Q: The target is a bacterial type II toxin-antitoxin mRNA interferase toxin of the RelE/StbE family.

Target sequence: MERYSLEFTKSVRKDLKKIGKRDASRILKAIDRLEANPCPASCKKLTDRELYRIRVGNYRVVYEIFDRRLVIMIVKVGDRRDVYR

Starting minibinder: NMEKEKYKRDLKSLKRKIYYLGKELKKVRNKKEGRKLMKRLKRARRELKRLSKKVRKYPDLMHGIYFLYSVVSDIEDEIKAMQ

Predicted complex (target, then binder):
Amino acid sequence: MERYSLEFTKSVRKDLKKIGKRDASRILKAIDRLEANPCPASCKKLTDRELYRIRVGNYRVVYEIFDRRLVIMIVKVGDRRDVYR
Amino acid sequence: NMEKEKYKRDLKSLKRKIYYLGKELKKVRNKKEGRKLMKRLKRARRELKRLSKKVRKYPDLMHGIYFLYSVVSDIEDEIKAMQ
């Protein structure tokens, strides 16, 4: 099985800086696992597009898969509780 | 500039609507109320889709919408778990 390359938006880099070091480390480990398995058992497809999310505690990592380029673009990381505030 | 600021306000308004749906979820007492909440949530998903078409050229707004899809998906799962 071919391995995907990971790309991060500038927005996600900022998102991760706002998150505490322990949680950011857990999130990055989960993101790293996507290289070998872009759709782990816990992932969910969000729309008709190749847009997915995984859960890491209260955080959600939203990503797009570009199969032809073998690229996973990490597009947003956020705490689901921030919408409620 | 003006166009993007208008869309930012539209997105903020929709985010607020989704927030209230999540809050209302905690008050659901029976299947009938759950079905009514699901209908409102599906309307919010359609609003997100319409807004996403308008903001395609603004990546930061698009990424905000993508995250709200994940929040809507979470609320949908919680309603289904109550059924």

A: All structures and outcomes here are computed predictions, and none has been confirmed by experiment.

Q: What does His63Asp, in the binder's third helix, do?

A: It ranks higher. Histidine rests against the target's Thr9 and Val75, whereas aspartate hydrogen bonds to the target's Ser11. Binder Lys49 also gains a salt bridge to target Asp48, though some contacts elsewhere disappear. An acid plausibly suits this largely basic surface. The variant becomes the parent sequence, on which subsequent changes are made.

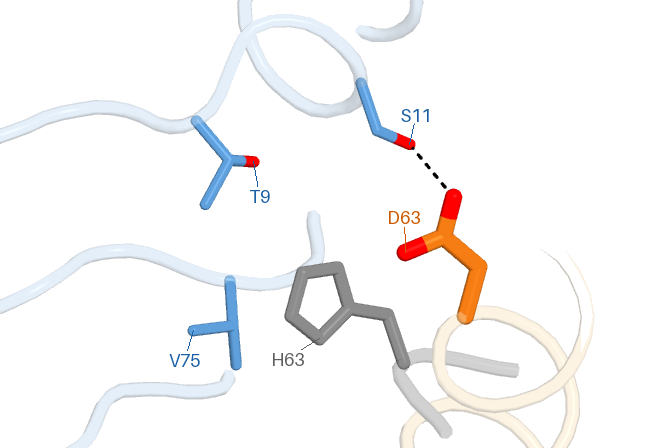
His63Asp beside target Thr9, Ser11 and Val75, with the old side chain gray, the new one orange and target residues blue. Throughout, dashed lines are the polar contacts of just the one model drawn; the discussion ignores those that don't recur across predictions.

Q: What about Arg56Tyr, in a binder loop?

A: The rank is about the same, so Arg56 stays. Arginine sits near the target's like-charged Arg49, while tyrosine finds no consistent partner. That apparent repulsion seems to cost little.

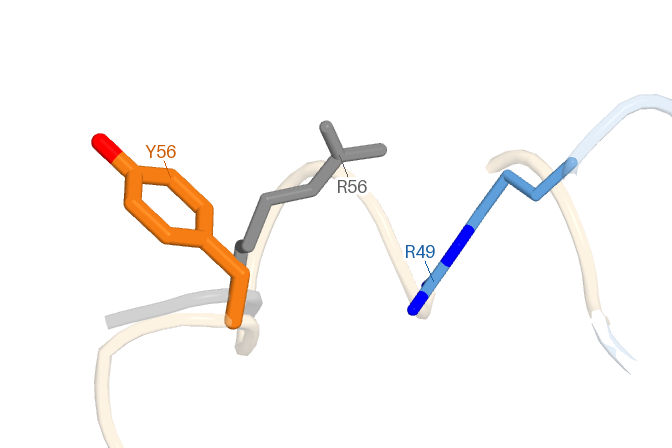
Arg56Tyr with target Arg49.

Q: How does Tyr66Trp, in the third helix, fare?

A: This variant ranks lower and is set aside. Tyrosine lies against the target's Leu51, Val62, Val75 and Lys76, but tryptophan keeps only Leu51 and Val75. The larger ring probably fits this mostly hydrophobic patch less well.

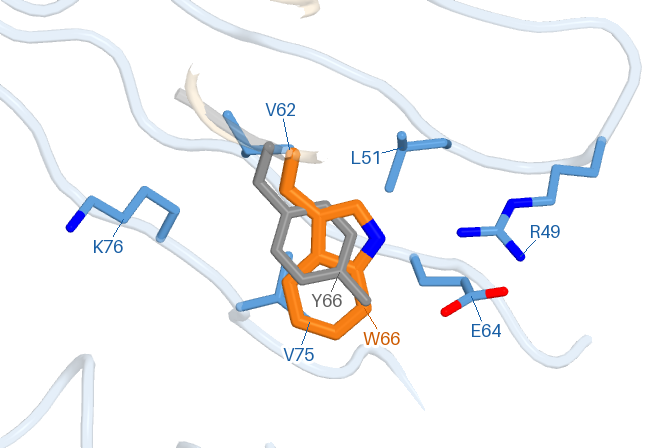
Tyr66Trp among target Leu51, Val62, Val75 and Lys76.

Q: And Tyr19Ile, in the first helix?

A: It ranks higher and joins Asp63 in the parent sequence. Both side chains touch the target's Val83 and Tyr84, and binder Arg45 recovers a hydrogen bond to the backbone of target Leu46. A compact hydrophobic residue may sit more comfortably here, but the unchanged partners leave the gain largely unexplained.

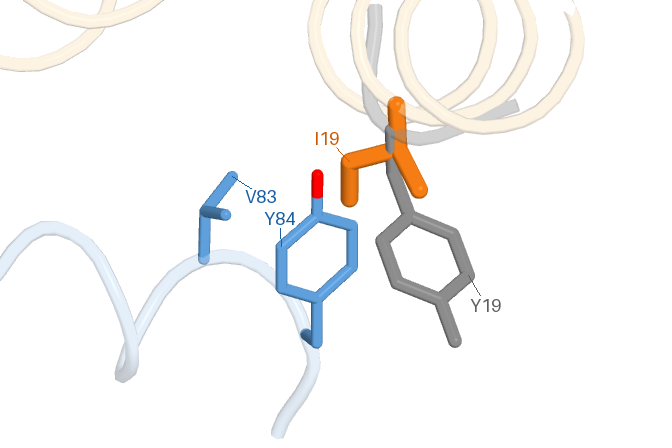
Tyr19Ile against target Val83 and Tyr84.

Q: What happens with Ser70Ile, back in the third helix?

A: The variant ranks far higher and becomes the parent sequence. Serine touches only the target's Arg60, while isoleucine also reaches Val62, taking that contact over from binder Tyr66. Binder Asp63 gains a salt bridge to target Lys76, although binder Asp74 loses one to Arg55. The likely benefit is nonpolar bulk filling space that serine leaves open.

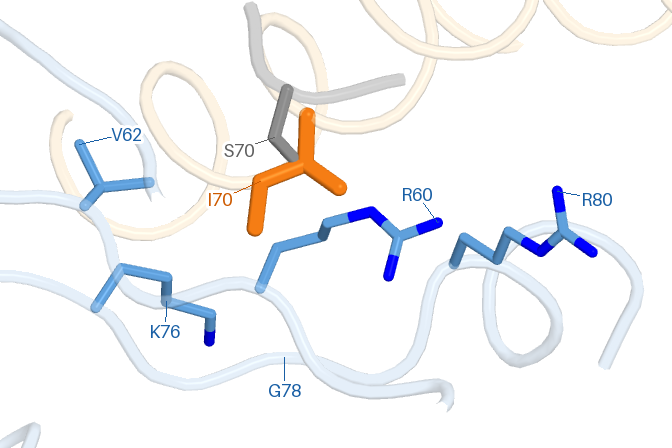
Ser70Ile near target Arg60 and Val62.

Q: Where does Phe67Gln land, on the same helix?

A: It ranks about level with the parent sequence, which keeps Phe67. The ring contacts the target's Lys76, Asp82 and Val83. Glutamine retains Lys76 and hydrogen bonds to the backbone of target Asp79. Apparently an aromatic ring is dispensable here.

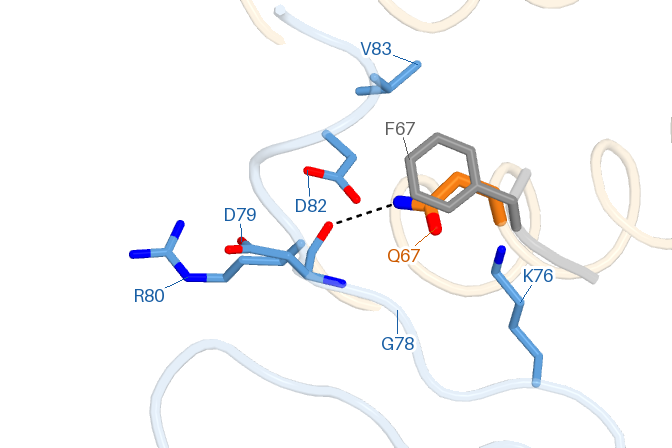
Phe67Gln with target Lys76, Asp79, Asp82 and Val83.

Q: What is the effect of Tyr66Ile?

A: It ranks far lower, so tyrosine stays. Isoleucine touches the target's Val62 and Lys76 but gives up Leu51 and Val75. Binder Asp63 also loses its bond to Ser11, and binder Tyr69 its contact with Leu51. Hydrophobicity alone seems insufficient without the ring's reach.

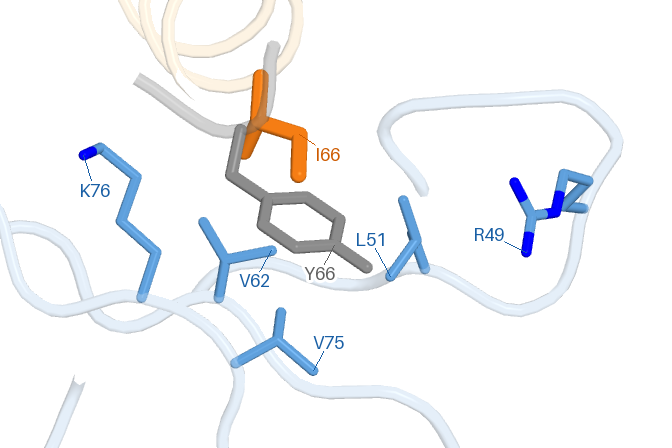
Tyr66Ile amid target Leu51, Val62, Val75 and Lys76.

Q: How about Tyr69Thr, one helical turn along?

A: That one ranks lower and is dropped. Tyrosine covers the target's Leu46, Thr47 and Leu51 and hydrogen bonds to Thr47, while threonine reaches only Leu46. It has a hydroxyl too, but is probably too short to span this surface.

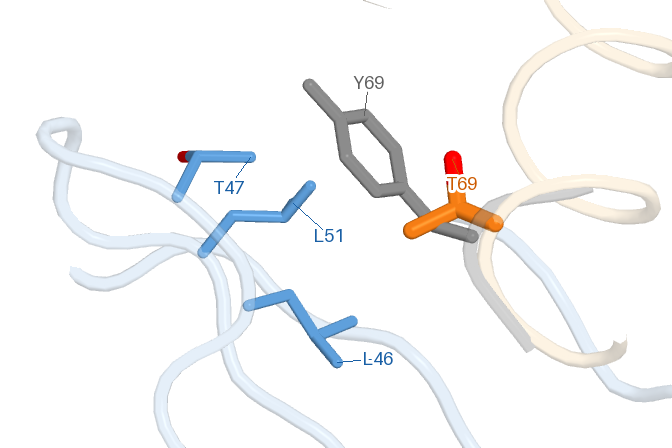
Tyr69Thr beside target Leu46, Thr47 and Leu51.

Q: What comes of Ser73Phe, another turn along?

A: It ranks far lower, and the parent sequence stands. Serine hydrogen bonds with the target's Lys44, including through the backbone. Phenylalanine merely leans on Lys44 and Leu46, and binder Glu76 loses its salt bridge to Lys44. The ring likely crowds a close polar contact.

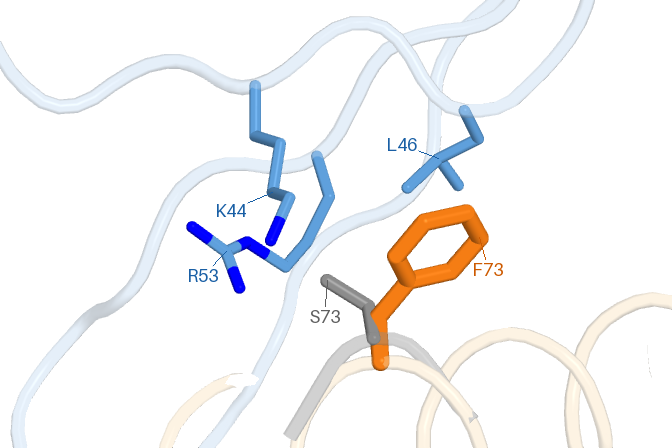
Ser73Phe next to target Lys44 and Leu46.

Q: And its neighbour, with Asp74Gln?

A: The variant ranks far lower and is not kept. Aspartate forms a salt bridge with the target's Arg60 and touches Arg80, whereas glutamine makes just a hydrogen bond to Arg60. The salt bridge from binder Glu78 to Arg80 also disappears. A neutral amide appears a poor substitute for negative charge among these arginines.

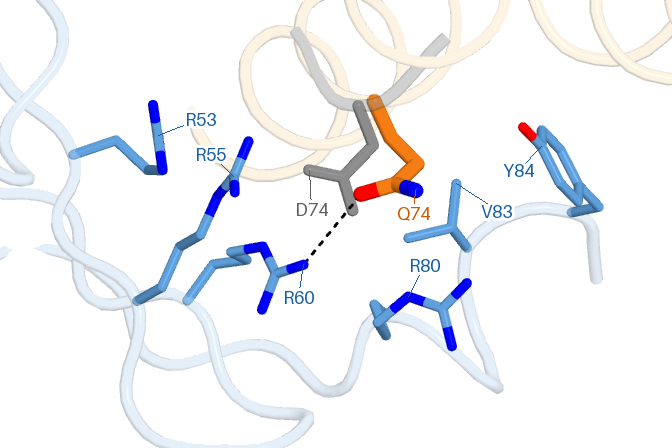
Asp74Gln with target Arg53, Arg55, Arg60 and Arg80.

Q: What does Tyr66Val do?

A: It ranks far lower, leaving Tyr66 in place. Like isoleucine, valine contacts the target's Val62 and Lys76 and misses Leu51 and Val75. New polar contacts from binder Ser73 and Asp74 do not make up the difference. With tryptophan also behind, this patch seems to favor tyrosine's particular size and shape.

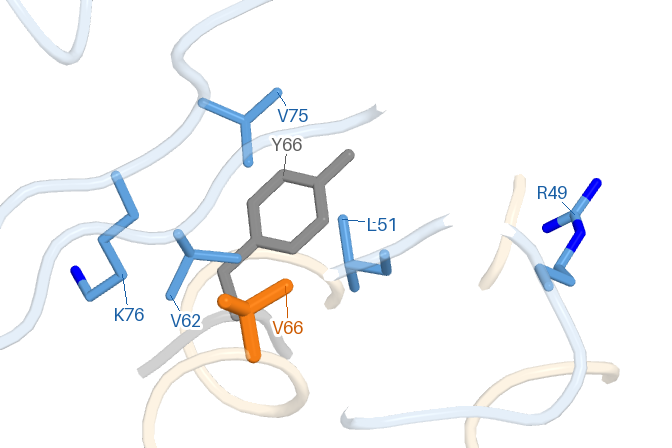
Tyr66Val near target Leu51, Val62, Val75 and Lys76.

Q: How does Ser73Arg compare?

A: Far lower is where it ranks, so serine remains. The prediction gives no reliable binding arrangement, so nothing can be said about what replaces the hydrogen bonds to target Lys44. Bulk may be the problem, as with phenylalanine, perhaps compounded by positive charge near the target's Lys44 and Arg53.

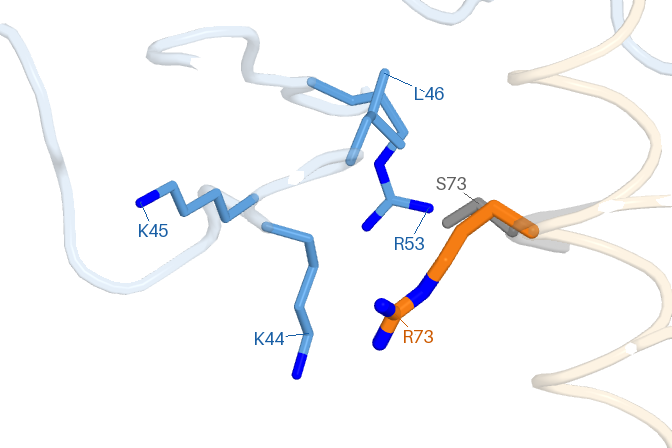
Ser73Arg with target Lys44, Lys45, Leu46 and Arg53.

Q: What about Ile70Ala?

A: It ranks lower and is discarded. Alanine keeps the target's Arg60 but loses Val62, which binder Tyr66 picks up again. The salt bridge from binder Asp63 to Lys76 goes too. This resembles the situation with serine, suggesting that position 70 needs enough bulk to reach Val62.

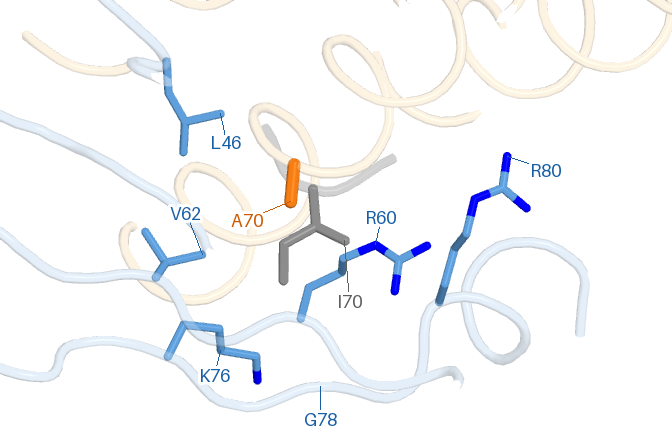
Ile70Ala beside target Arg60 and Val62.

Q: And Ile70Met?

A: The rank barely moves, and the parent sequence keeps isoleucine. Methionine preserves the contacts with target Arg60 and Val62 and adds Gly78, while a few neighbouring contacts fall away. Either sizeable hydrophobic side chain seems able to fill the space.

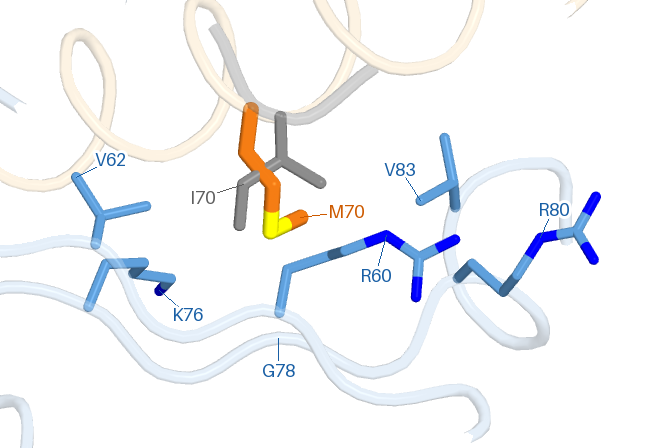
Ile70Met against target Arg60, Val62 and Gly78.

Q: What happens with Phe67Pro?

A: It ranks about the same, and Phe67 is retained. Proline holds on to target Lys76 but loses Asp82 and Val83. Binder Val71 gains a contact with target Tyr84, while binder Asp63 loses its salt bridge to Lys76. Proline often disrupts helices, and the contacts do not explain why it is tolerated.

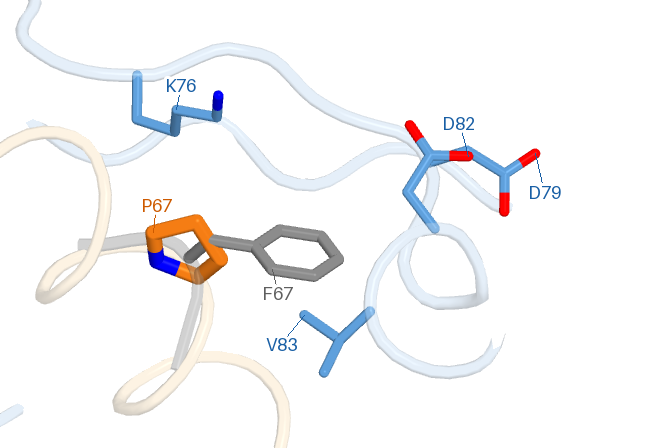
Phe67Pro with target Lys76, Asp82 and Val83.

Q: How does Arg56Glu fare?

A: It ranks roughly alongside the parent sequence and is not adopted. Glutamate turns the like-charge pairing with target Arg49 into a salt bridge. Since arginine, tyrosine and glutamate fare alike, this loop position probably contributes little.

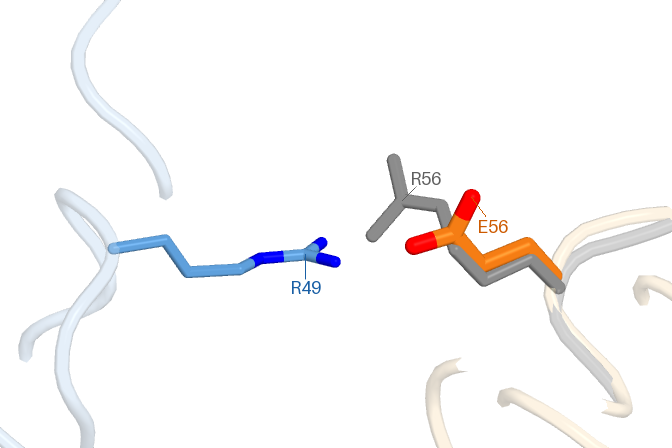
Arg56Glu near target Arg49.

Q: Which design is best overall?

A: The one carrying His63Asp, Tyr19Ile and Ser70Ile. It ranks far higher than the starting design, and its interface is predicted with confidence.

Final sequence: NMEKEKYKRDLKSLKRKIIYLGKELKKVRNKKEGRKLMKRLKRARRELKRLSKKVRKYPDLMDGIYFLYIVVSDIEDEIKAMQ

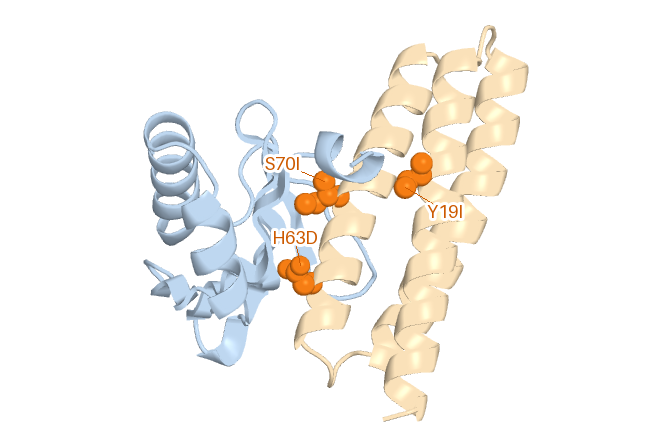
The final complex, with the target pale blue, the binder pale orange and side chains that differ from the start as orange spheres.

Q: What does this target want from a binder?

A: The predictions favor a helix that combines well-fitted hydrophobic side chains with acids facing the target's basic residues. On the binder, that means tyrosine at 66 for target Leu51, Val75 and Lys76, tyrosine at 69 for Leu46, Thr47 and Leu51, and isoleucine or methionine at 70 for Arg60 and Val62. From the first helix, isoleucine at 19 is preferred to tyrosine against target Val83 and Tyr84.

Among polar positions, they favor aspartate at 63 near target Ser11 and Lys76, a small serine at 73 for Lys44, and aspartate at 74 for Arg60. Binder Glu76, Asp77 and Glu78 add modelled salt bridges to target Lys44, Arg53, Arg55 and Arg80, though no variant probes them. Binder positions 56 and 67 tolerate the substitutions tried.

The predictions argue against shortening the side chains at 66, 69 or 70, enlarging 66 to tryptophan, putting bulk at 73, or removing the charge at 74.